# Reshaping an antibody Fv against a Xylariales hypersensitive response-inducing protein

The starting design is an antibody Fv that sits across several strands of its target, a hypersensitive response-inducing protein from Xylariales, and reaches a short helix near the C-terminus. All structures and effects on binding here are computed, not measured.

Target: MKFFTAITLAASASAATLERKQEPSKAISEFKAACIPHSVRCQYSFTISSGGLPGSHCSAEALGGGNLPAIGDGKCEDNSAYTWGIVSTMQDGGMRFGVTYPLNSRSNITYCHQLPASDFVVDDNGSVQTQRYAGPTEFEIKWADC

Starting design: VH: QVQLQESGPGLVAPSQSLSITCTVSGFSLTFYAVNWVRQPPGKGLEWLGMINFLGTTSYNSALKSRLSISKDNSKSQVFLKMNSLHTDDTARYYCARSDKRGMDYWGQGTTLTVSS VL: DIVLTQSPASLSASVGETVTITCRASGNIRDFLAWYQQKQGKSPQLLVYSADSLADGVPSRFSGSGSGTQYSLKINSLQPEDFGSYYCQHNFLDPWTFGGGTKLEIK

Predicted starting complex, target first:
Amino acid sequence: MKFFTAITLAASASAATLERKQEPSKAISEFKAACIPHSVRCQYSFTISSGGLPGSHCSAEALGGGNLPAIGDGKCEDNSAYTWGIVSTMQDGGMRFGVTYPLNSRSNITYCHQLPASDFVVDDNGSVQTQRYAGPTEFEIKWADC
Amino acid sequence: QVQLQESGPGLVAPSQSLSITCTVSGFSLTFYAVNWVRQPPGKGLEWLGMINFLGTTSYNSALKSRLSISKDNSKSQVFLKMNSLHTDDTARYYCARSDKRGMDYWGQGTTLTVSS
Amino acid sequence: DIVLTQSPASLSASVGETVTITCRASGNIRDFLAWYQQKQGKSPQLLVYSADSLADGVPSRFSGSGSGTQYSLKINSLQPEDFGSYYCQHNFLDPWTFGGGTKLEIK
């Protein structure tokens, strides 16, 4: 180390920046998650893209009984190789969201994002209560966040 | 406090199947991946596979046809199954939690001996 | 699959010396490389992740470096408790793999 204390911080940032310039990530837009009022069904939908271009549409409908259910084998539109899932993070009431892409016949890459409990609300629909996501509908998912 | 503990049969005959359970505490299987790693006596570490928070699995390429990893999030348990055992499968079997940093917490391991 | 080639396979050194262990990957692993220490009869312990970041509680005499396909673990001022085996491991694209290991003996 030389007499460049601020450069030491900049050197660490430069090394981290160099490594992170190519960090795998994807953009999520129009993210929606809600249980249908007066139904046992809940719905998820979103778009996943790279570089801001129009992306792949993904959705699922599942039985939840007013609570957003886990999805383990989520699909996207027919010409997309993406699969996705979402699970409740039982400790804090949020959900952990992931999208998986096959890189080749033996390898996958998964991009992850934590949806905090504070982004979920319960609507009172008379005799039933239904959960929905009320947080940001656009966010980044990152391989490094897995 | 993060802990992982393996529990297995100890001794198994060739051609039979292995089942090992990893019981975890101090973290959620909906947040972290769990890996299986083995070490034959006097030899190095060999990664067997993992199961991520979604239940997606990946496996060692050479062993994939004989391996199955599953979990039960509500019981905090991860399961390793290996079929068609050989004497070469004699090893200490570990489970280890991971995220993007690698395997930061390991169990003590359980020894499997495959012998007639 | 990515193959990690560790060298040397074994190494003897005196207390106070500096040693370097290398790990070469058969393909670019983008700094997703970890180093583990395993003492005799114990479980492995994470030393370094992301090529150059020390795990919590690891003494500063350990350092990792490298990029792309070439990585190193350096131990400055070797201590008696550093005796054991060292493994590199990549956690880039699955499947993950370990290096063959380096046994470090203290004279």

Numbering is sequential along each chain. Heavy-chain Thr30, Phe31, Phe53 and Leu54 cover the target's strands around Val87 and Arg96. Light-chain Phe32 and Phe92 meet target Trp143 in the helix, with heavy-chain Lys100 against neighbouring Ala144. Each mutant is made from the running best and compared with it.

## Heavy-chain Gly102Arg

Problem: Heavy-chain Gly102, in CDR-H3, has no lasting contact with the target. Does Gly102Arg make the binder stick better?

Solution: Yes, predicted binding improves greatly, and this mutant becomes the running best. The arginine makes no lasting contact either, but the binder repositions. Heavy-chain Asn52 gains a hydrogen bond to target Thr110, heavy-chain Arg101 gains one to the backbone of target Trp143, and heavy-chain Lys100 meets target Asp145. The benefit seems indirect, perhaps because replacing flexible glycine restrains the loop.

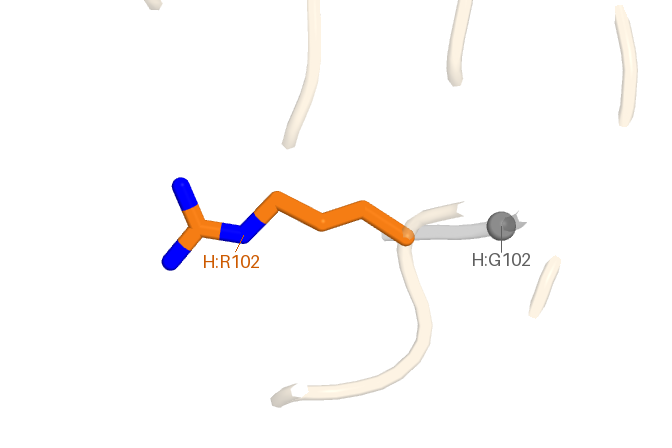
Heavy-chain Gly102Arg, with the old residue gray and the new one orange; target residues, blue in these close-ups, are too distant to be drawn. Dashes in these pictures mark polar contacts in a single prediction; the text goes by what most predictions agree on, which may be fewer bonds.

## Heavy-chain Thr56Ile

Problem: Heavy-chain Thr56, in CDR-H2, rests against target Asn108. Is the effect of Thr56Ile on affinity positive, negative or null?

Solution: Roughly null, as predicted, so the running best stays. Isoleucine keeps the same contact, suggesting that a branched side chain serves here with or without a hydroxyl.

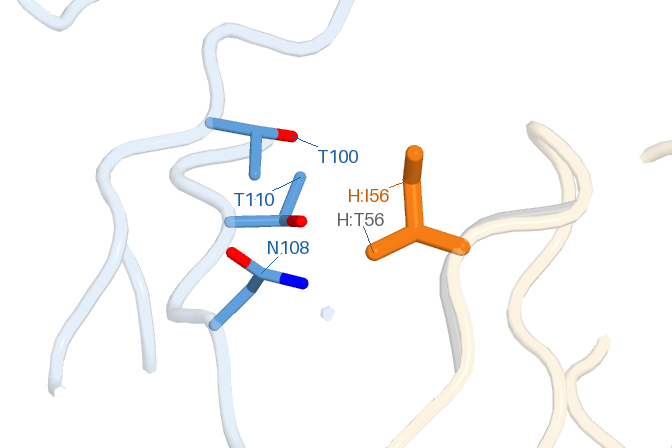
Heavy-chain Thr56Ile with target Thr100, Asn108 and Thr110.

## Heavy-chain Phe53Leu

Problem: Heavy-chain Phe53, in CDR-H2, lies against target Val87, Arg96, Phe97 and Cys112. If Phe53Leu were made, would binding suffer?

Solution: Yes, predicted binding suffers badly, and the change is dropped. The mutant cannot be placed reliably on the target. Leucine is also hydrophobic, so the ring's size and flat face probably matter for covering these strands.

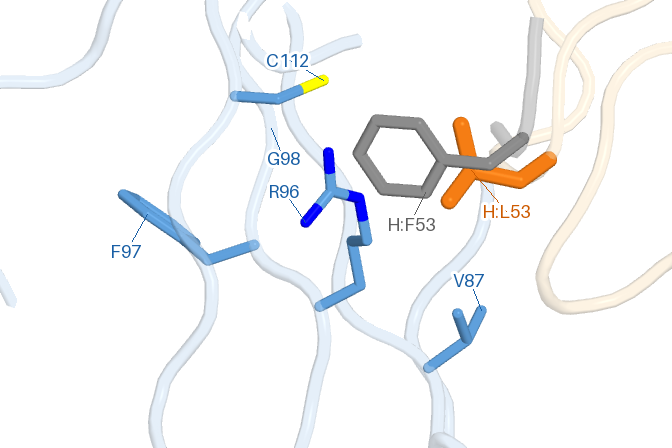
Heavy-chain Phe53Leu with target Val87, Arg96, Phe97 and Cys112.

## Heavy-chain Phe31Ile + Phe53Trp

Problem: Heavy-chain Phe31, in CDR-H1, touches target Thr89, Arg96 and Gln114, with a backbone hydrogen bond to Arg96. Heavy-chain Phe53 covers the adjoining patch. Does Phe31Ile + Phe53Trp hurt or help?

Solution: It hurts predicted binding and is not kept. Tryptophan spreads further, onto target Gly85, Ile86 and Gly98, while isoleucine retains only the backbone bond. Heavy-chain Thr30 and Arg101 lose hydrogen bonds too. Either the missing ring at 31 or the added bulk at 53 could be responsible.

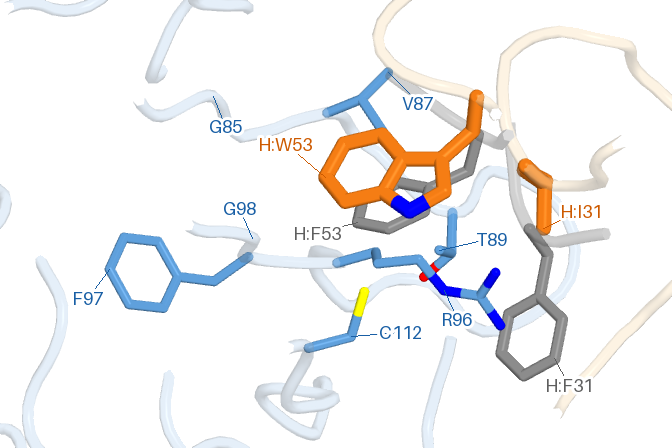
Heavy-chain Phe31Ile + Phe53Trp with target Gly85, Val87, Thr89 and Arg96.

## Heavy-chain Phe53Leu + light-chain Phe92Trp

Problem: Heavy-chain Phe53 covers the strand patch, and light-chain Phe92, in CDR-L3, touches target Trp143. Is Phe53Leu + Phe92Trp affinity-enhancing, affinity-reducing or neutral?

Solution: It is predicted to be strongly affinity-reducing and is set aside. Leucine holds only target Arg96, while tryptophan keeps target Trp143 and adds Pro24. Phe53Leu is very costly alone, so this says little about tryptophan except that it offers no rescue.

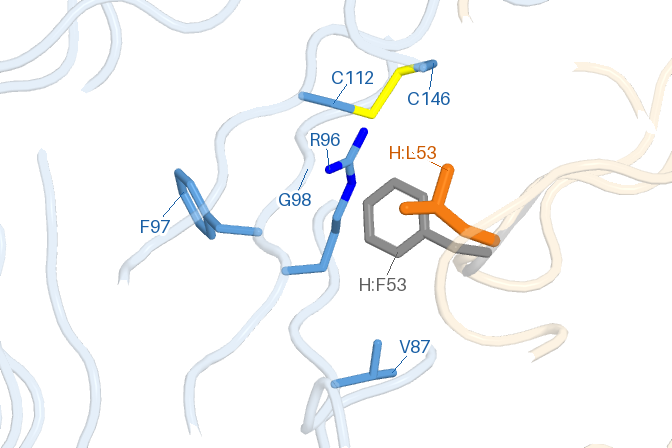
Heavy-chain Phe53Leu with target Val87, Arg96, Phe97 and Cys112.

## Light-chain Phe92Arg + Asp94His

Problem: Light-chain Phe92 meets target Trp143, and light-chain Asp94 grazes target Ser107 and Asn108. Does Phe92Arg + Asp94His give tighter, looser or the same binding?

Solution: Much looser, by prediction, so the running best stands. Both new residues keep the old partners, so their own contacts do not explain the drop. Elsewhere, heavy-chain Thr30 loses its bond to target Ser88. Making CDR-L3 more positive may disturb the overall fit.

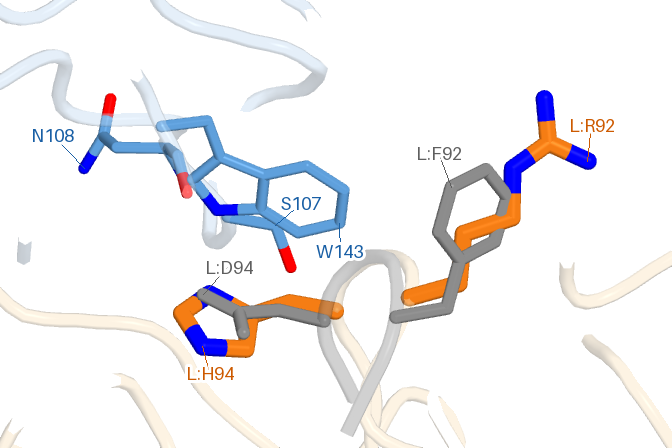
Light-chain Phe92Arg + Asp94His with target Ser107, Asn108 and Trp143.

## Heavy-chain Asn52Thr + Lys100Ile

Problem: Heavy-chain Asn52 hydrogen-bonds to target Thr110. Heavy-chain Lys100 lies against target Asp145 and pairs backbones with Cys146. Does Asn52Thr + Lys100Ile improve binding?

Solution: No, predicted binding is far worse, and both changes are discarded. No dependable arrangement of the complex emerges. Threonine may be too short for the hydrogen bond, and isoleucine removes a positive charge near the target's acidic end, but their effects cannot be separated.

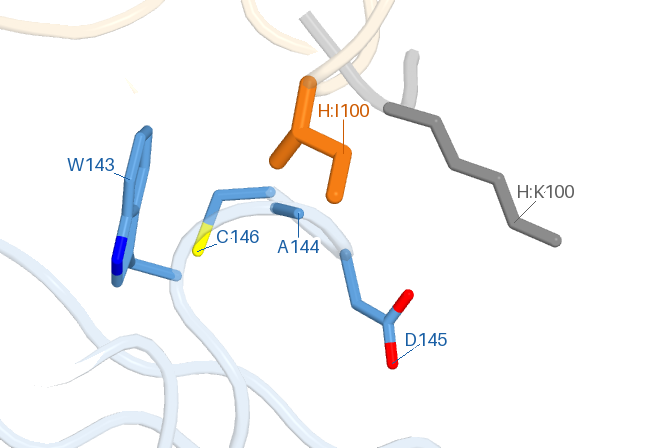
Heavy-chain Lys100Ile, laid onto the earlier design's pose, with target Trp143 to Cys146.

## Heavy-chain Tyr59Asn + light-chain Phe32Pro

Problem: Heavy-chain Tyr59 leans on target Arg106, and light-chain Phe32, in CDR-L1, on target Trp143 and Ala144. Is the effect of Tyr59Asn + Phe32Pro positive, negative or null?

Solution: The computed effect is negative, and the mutant is dropped. Asparagine only brushes target Arg106, and proline loses hold of the helix. Removing both rings probably costs buried surface, and proline may also distort its loop.

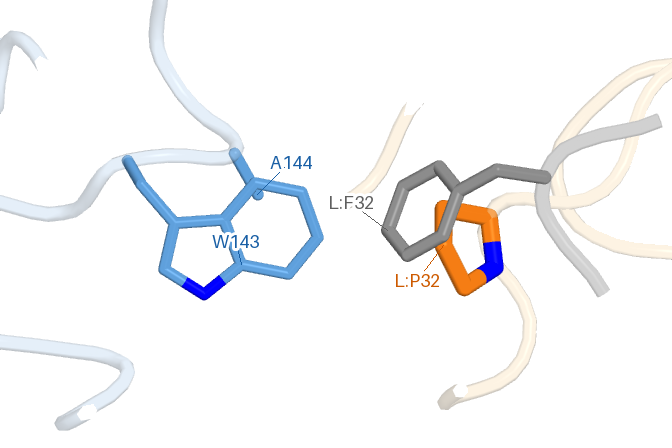
Light-chain Phe32Pro with target Trp143 and Ala144.

## Heavy-chain Phe31Tyr + Ser58Arg

Problem: Heavy-chain Phe31 sits against target Thr89, Arg96 and Gln114, while heavy-chain Ser58, in CDR-H2, skims target Arg106. Would binding suffer with Phe31Tyr + Ser58Arg?

Solution: No, predicted binding improves, and this becomes the running best. Tyrosine preserves the ring's contacts, and arginine forms a salt bridge with target Asp145. The binder moves: heavy-chain Phe53 trades target Cys112 for Gly98 and Cys146, and heavy-chain Asn52 releases target Thr110. Either change could supply the gain.

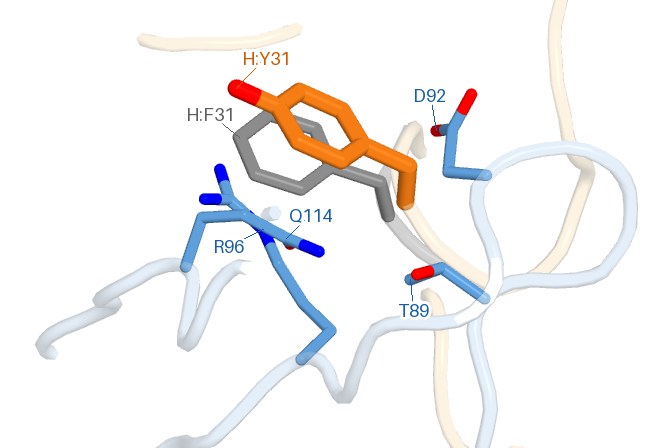
Heavy-chain Phe31Tyr, with the old binder laid onto the new pose, beside target Thr89, Asp92, Arg96 and Gln114.

## Heavy-chain Ala33Arg + Arg101Val

Problem: Heavy-chain Ala33 lightly touches target Asp145 and Cys146. Heavy-chain Arg101 lies along target Trp143 and Asp145, bonding to the backbone of Trp143 and Ala144. Does Ala33Arg + Arg101Val hurt or help?

Solution: It hurts predicted binding severely and is not kept. The modelled complex has no trustworthy orientation. Valine has no side-chain hydrogen-bond donor, and arginine may crowd the space alanine occupied.

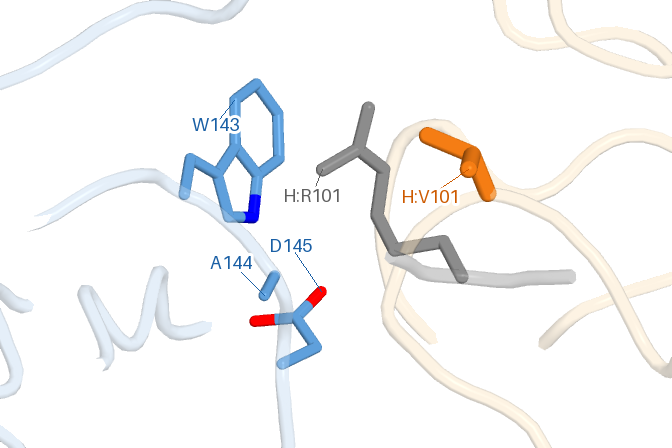
Heavy-chain Arg101Val, laid onto the earlier design's pose, with target Trp143, Ala144 and Asp145.

## Heavy-chain Arg58Ser + light-chain Pro95Lys

Problem: Heavy-chain Arg58 forms the salt bridge with target Asp145, and light-chain Pro95, in CDR-L3, makes no regular contact. Is Arg58Ser + Pro95Lys affinity-enhancing, affinity-reducing or neutral?

Solution: It is affinity-enhancing in the prediction and becomes the running best. The salt bridge disappears, and lysine only grazes target Arg106 and Ser107. As the binder resettles, heavy-chain Asn52, Phe53 and Leu54 regain target Thr110, Cys112 and Gly98, respectively. The bridge appears dispensable, and better seating on the strands may explain the gain, though neither change is isolated.

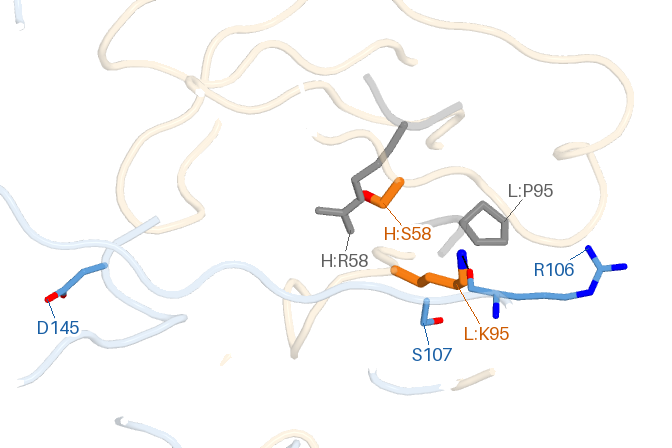
Heavy-chain Arg58Ser + light-chain Pro95Lys with target Arg106, Ser107 and Asp145.

## Light-chain Phe32Gly + Asp94Tyr

Problem: Light-chain Phe32 covers target Trp143 and Ala144, and light-chain Asp94 hydrogen-bonds to target Ser107. Is binding tighter, looser or the same with Phe32Gly + Asp94Tyr?

Solution: Predicted binding is much looser, so the running best stays. Tyrosine spreads over target Leu103 and Ser107 to Ile109 but lacks the hydrogen bond, while glycine leaves the helix untouched. The added surface apparently cannot offset these losses.

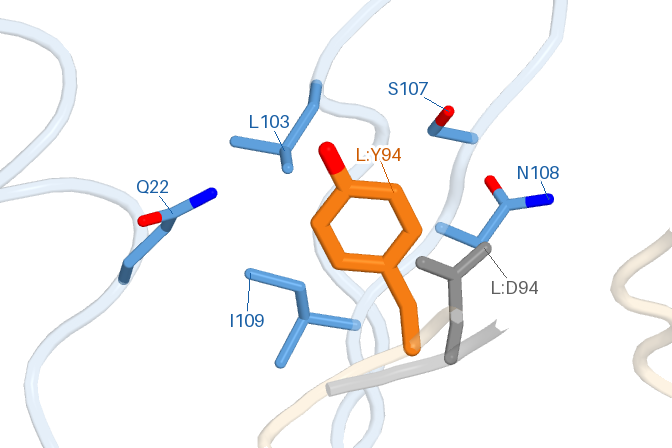
Light-chain Asp94Tyr with target Leu103, Ser107, Asn108 and Ile109.

## Heavy-chain Ser28Ala + Arg101Gln

Problem: Heavy-chain Ser28, in CDR-H1, skims target Met90 and Gln91. Heavy-chain Arg101 touches target Trp143 and Ala144 and bonds to the backbone of Trp143 and Cys146. Does Ser28Ala + Arg101Gln make the binder stick better?

Solution: No, predicted binding is worse, and the pair is dropped. Alanine loses its faint contacts, yet glutamine keeps arginine's, while heavy-chain Lys100 leaves target Asp145. Contacts explain this poorly; losing positive charge near the acidic C-terminus may contribute.

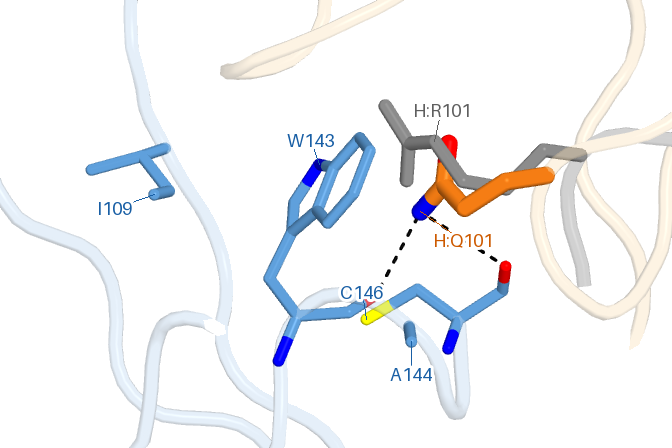
Heavy-chain Arg101Gln with target Ile109, Trp143, Ala144 and Cys146.

## Heavy-chain Phe53Leu + Arg101Gln

Problem: Heavy-chain Phe53 covers target Val87, Arg96 to Gly98 and Cys112, while heavy-chain Arg101 holds the target's C-terminal end. Is the effect of Phe53Leu + Arg101Gln positive, negative or null?

Solution: Strongly negative, as computed, and neither change is kept. Glutamine again preserves the contacts, but leucine retains only target Arg96 and Cys112, and the binder is displaced. Given its cost alone in an earlier design, Phe53Leu is probably a major cause.

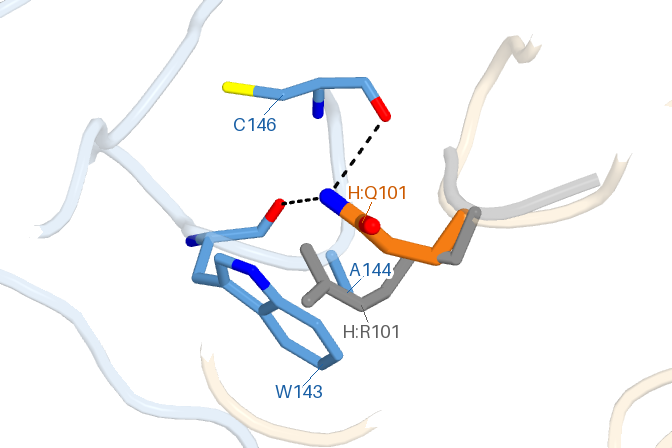
Heavy-chain Arg101Gln, with the old binder laid onto the new pose, beside target Trp143, Ala144 and Cys146.

## Heavy-chain Tyr31Asp + light-chain Phe32Arg

Problem: Heavy-chain Tyr31 rests on target Thr89, Arg96 and Gln114, and light-chain Phe32 on target Trp143 and Ala144. Would Tyr31Asp + Phe32Arg make binding suffer?

Solution: Yes, predicted binding suffers greatly, and the running best stands. Aspartate turns to bond with the backbone of target Met90 and Gln91, and arginine keeps only target Trp143. The binder slides, taking heavy-chain Phe53 off target Phe97 and Gly98. New polar contacts seem a poor substitute for the rings.

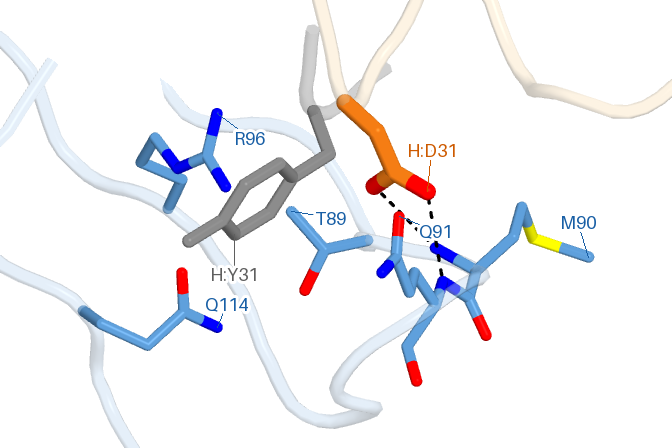
Heavy-chain Tyr31Asp with target Thr89, Met90, Gln91 and Arg96.

## Heavy-chain Ser28Lys + Thr30Ile

Problem: Heavy-chain Ser28 brushes target Met90 and Gln91. Heavy-chain Thr30 touches target Val87 and hydrogen-bonds to the Ser88 backbone. Does Ser28Lys + Thr30Ile hurt or help?

Solution: It hurts predicted binding and is set aside. Lysine only grazes target Met90, and isoleucine, having no hydroxyl, loses the bond and most of its hold on target Val87. Heavy-chain Tyr31 and Phe53 shed contacts too, suggesting that threonine helps seat them.

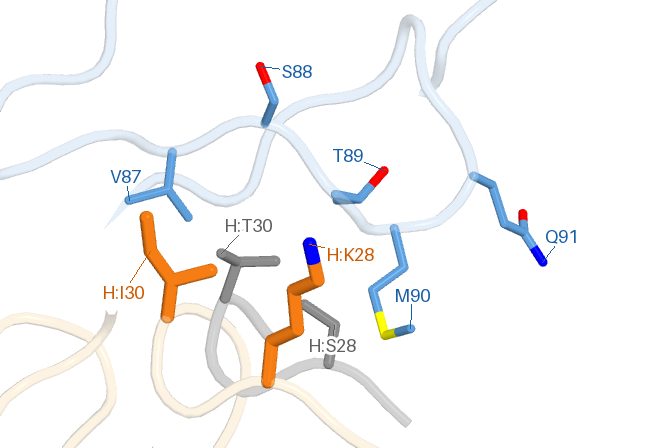
Heavy-chain Ser28Lys + Thr30Ile with target Val87 to Gln91.

## Heavy-chain Tyr31Glu + Phe53Asn

Problem: Heavy-chain Tyr31 and Phe53 both touch target Arg96 and its surrounding strands. Is Tyr31Glu + Phe53Asn affinity-enhancing, affinity-reducing or neutral?

Solution: It is predicted to be sharply affinity-reducing and is not kept. No reliable bound position is found. Glutamate could in principle pair with target Arg96, but these polar side chains probably cannot replace the rings' broad coverage.

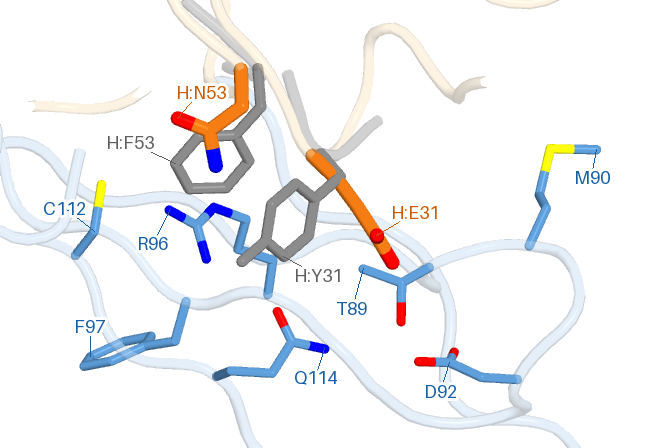
Heavy-chain Tyr31Glu + Phe53Asn, laid onto the earlier design's pose, with target Thr89, Arg96, Phe97 and Cys112.

## The final design and what this target wants

The overall best carries heavy-chain Phe31Tyr + Gly102Arg and light-chain Pro95Lys, with heavy-chain position 58 back to serine. It is predicted to bind far better than the start, through a confidently modelled interface.

Final design: VH: QVQLQESGPGLVAPSQSLSITCTVSGFSLTYYAVNWVRQPPGKGLEWLGMINFLGTTSYNSALKSRLSISKDNSKSQVFLKMNSLHTDDTARYYCARSDKRRMDYWGQGTTLTVSS VL: DIVLTQSPASLSASVGETVTITCRASGNIRDFLAWYQQKQGKSPQLLVYSADSLADGVPSRFSGSGSGTQYSLKINSLQPEDFGSYYCQHNFLDKWTFGGGTKLEIK

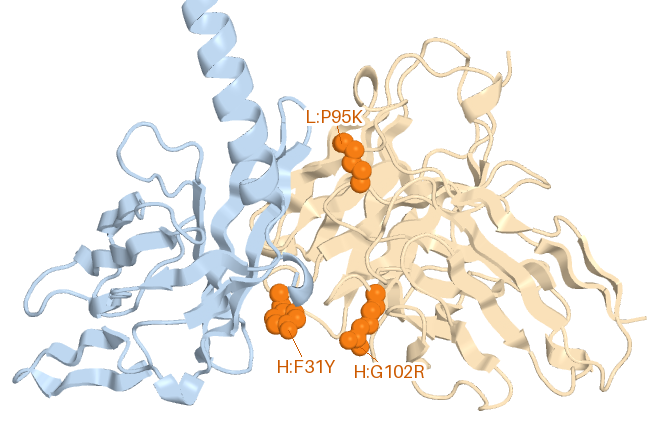
The final complex, with the target pale blue, the binder pale orange and side chains that differ from the start as orange spheres.

On the strands around target Val87 and Arg96, the predictions favor phenylalanine at heavy-chain 53 and an aromatic ring at heavy-chain 31. Beside them, they favor small hydrogen-bonding side chains: heavy-chain Thr30 for target Ser88 and heavy-chain Asn52 for target Thr110.

Along target Trp143 to Cys146, they favor the rings of light-chain Phe32 and Phe92 and the long, positive heavy-chain Lys100 and Arg101. Nearby, light-chain Leu93 adds hydrophobic contact and light-chain Asp94 bonds to target Ser107. Arginine is strongly preferred to glycine at heavy-chain 102, apparently for indirect reasons.

The predictions argue against trading the interface rings for smaller or charged residues, removing charge from CDR-H3, or pursuing a new contact at the expense of the fit on the strands. Only the preferences at heavy-chain 53 and 102, and the tolerance at 56, rest on single changes; the rest are inferred from paired changes and modelled contacts.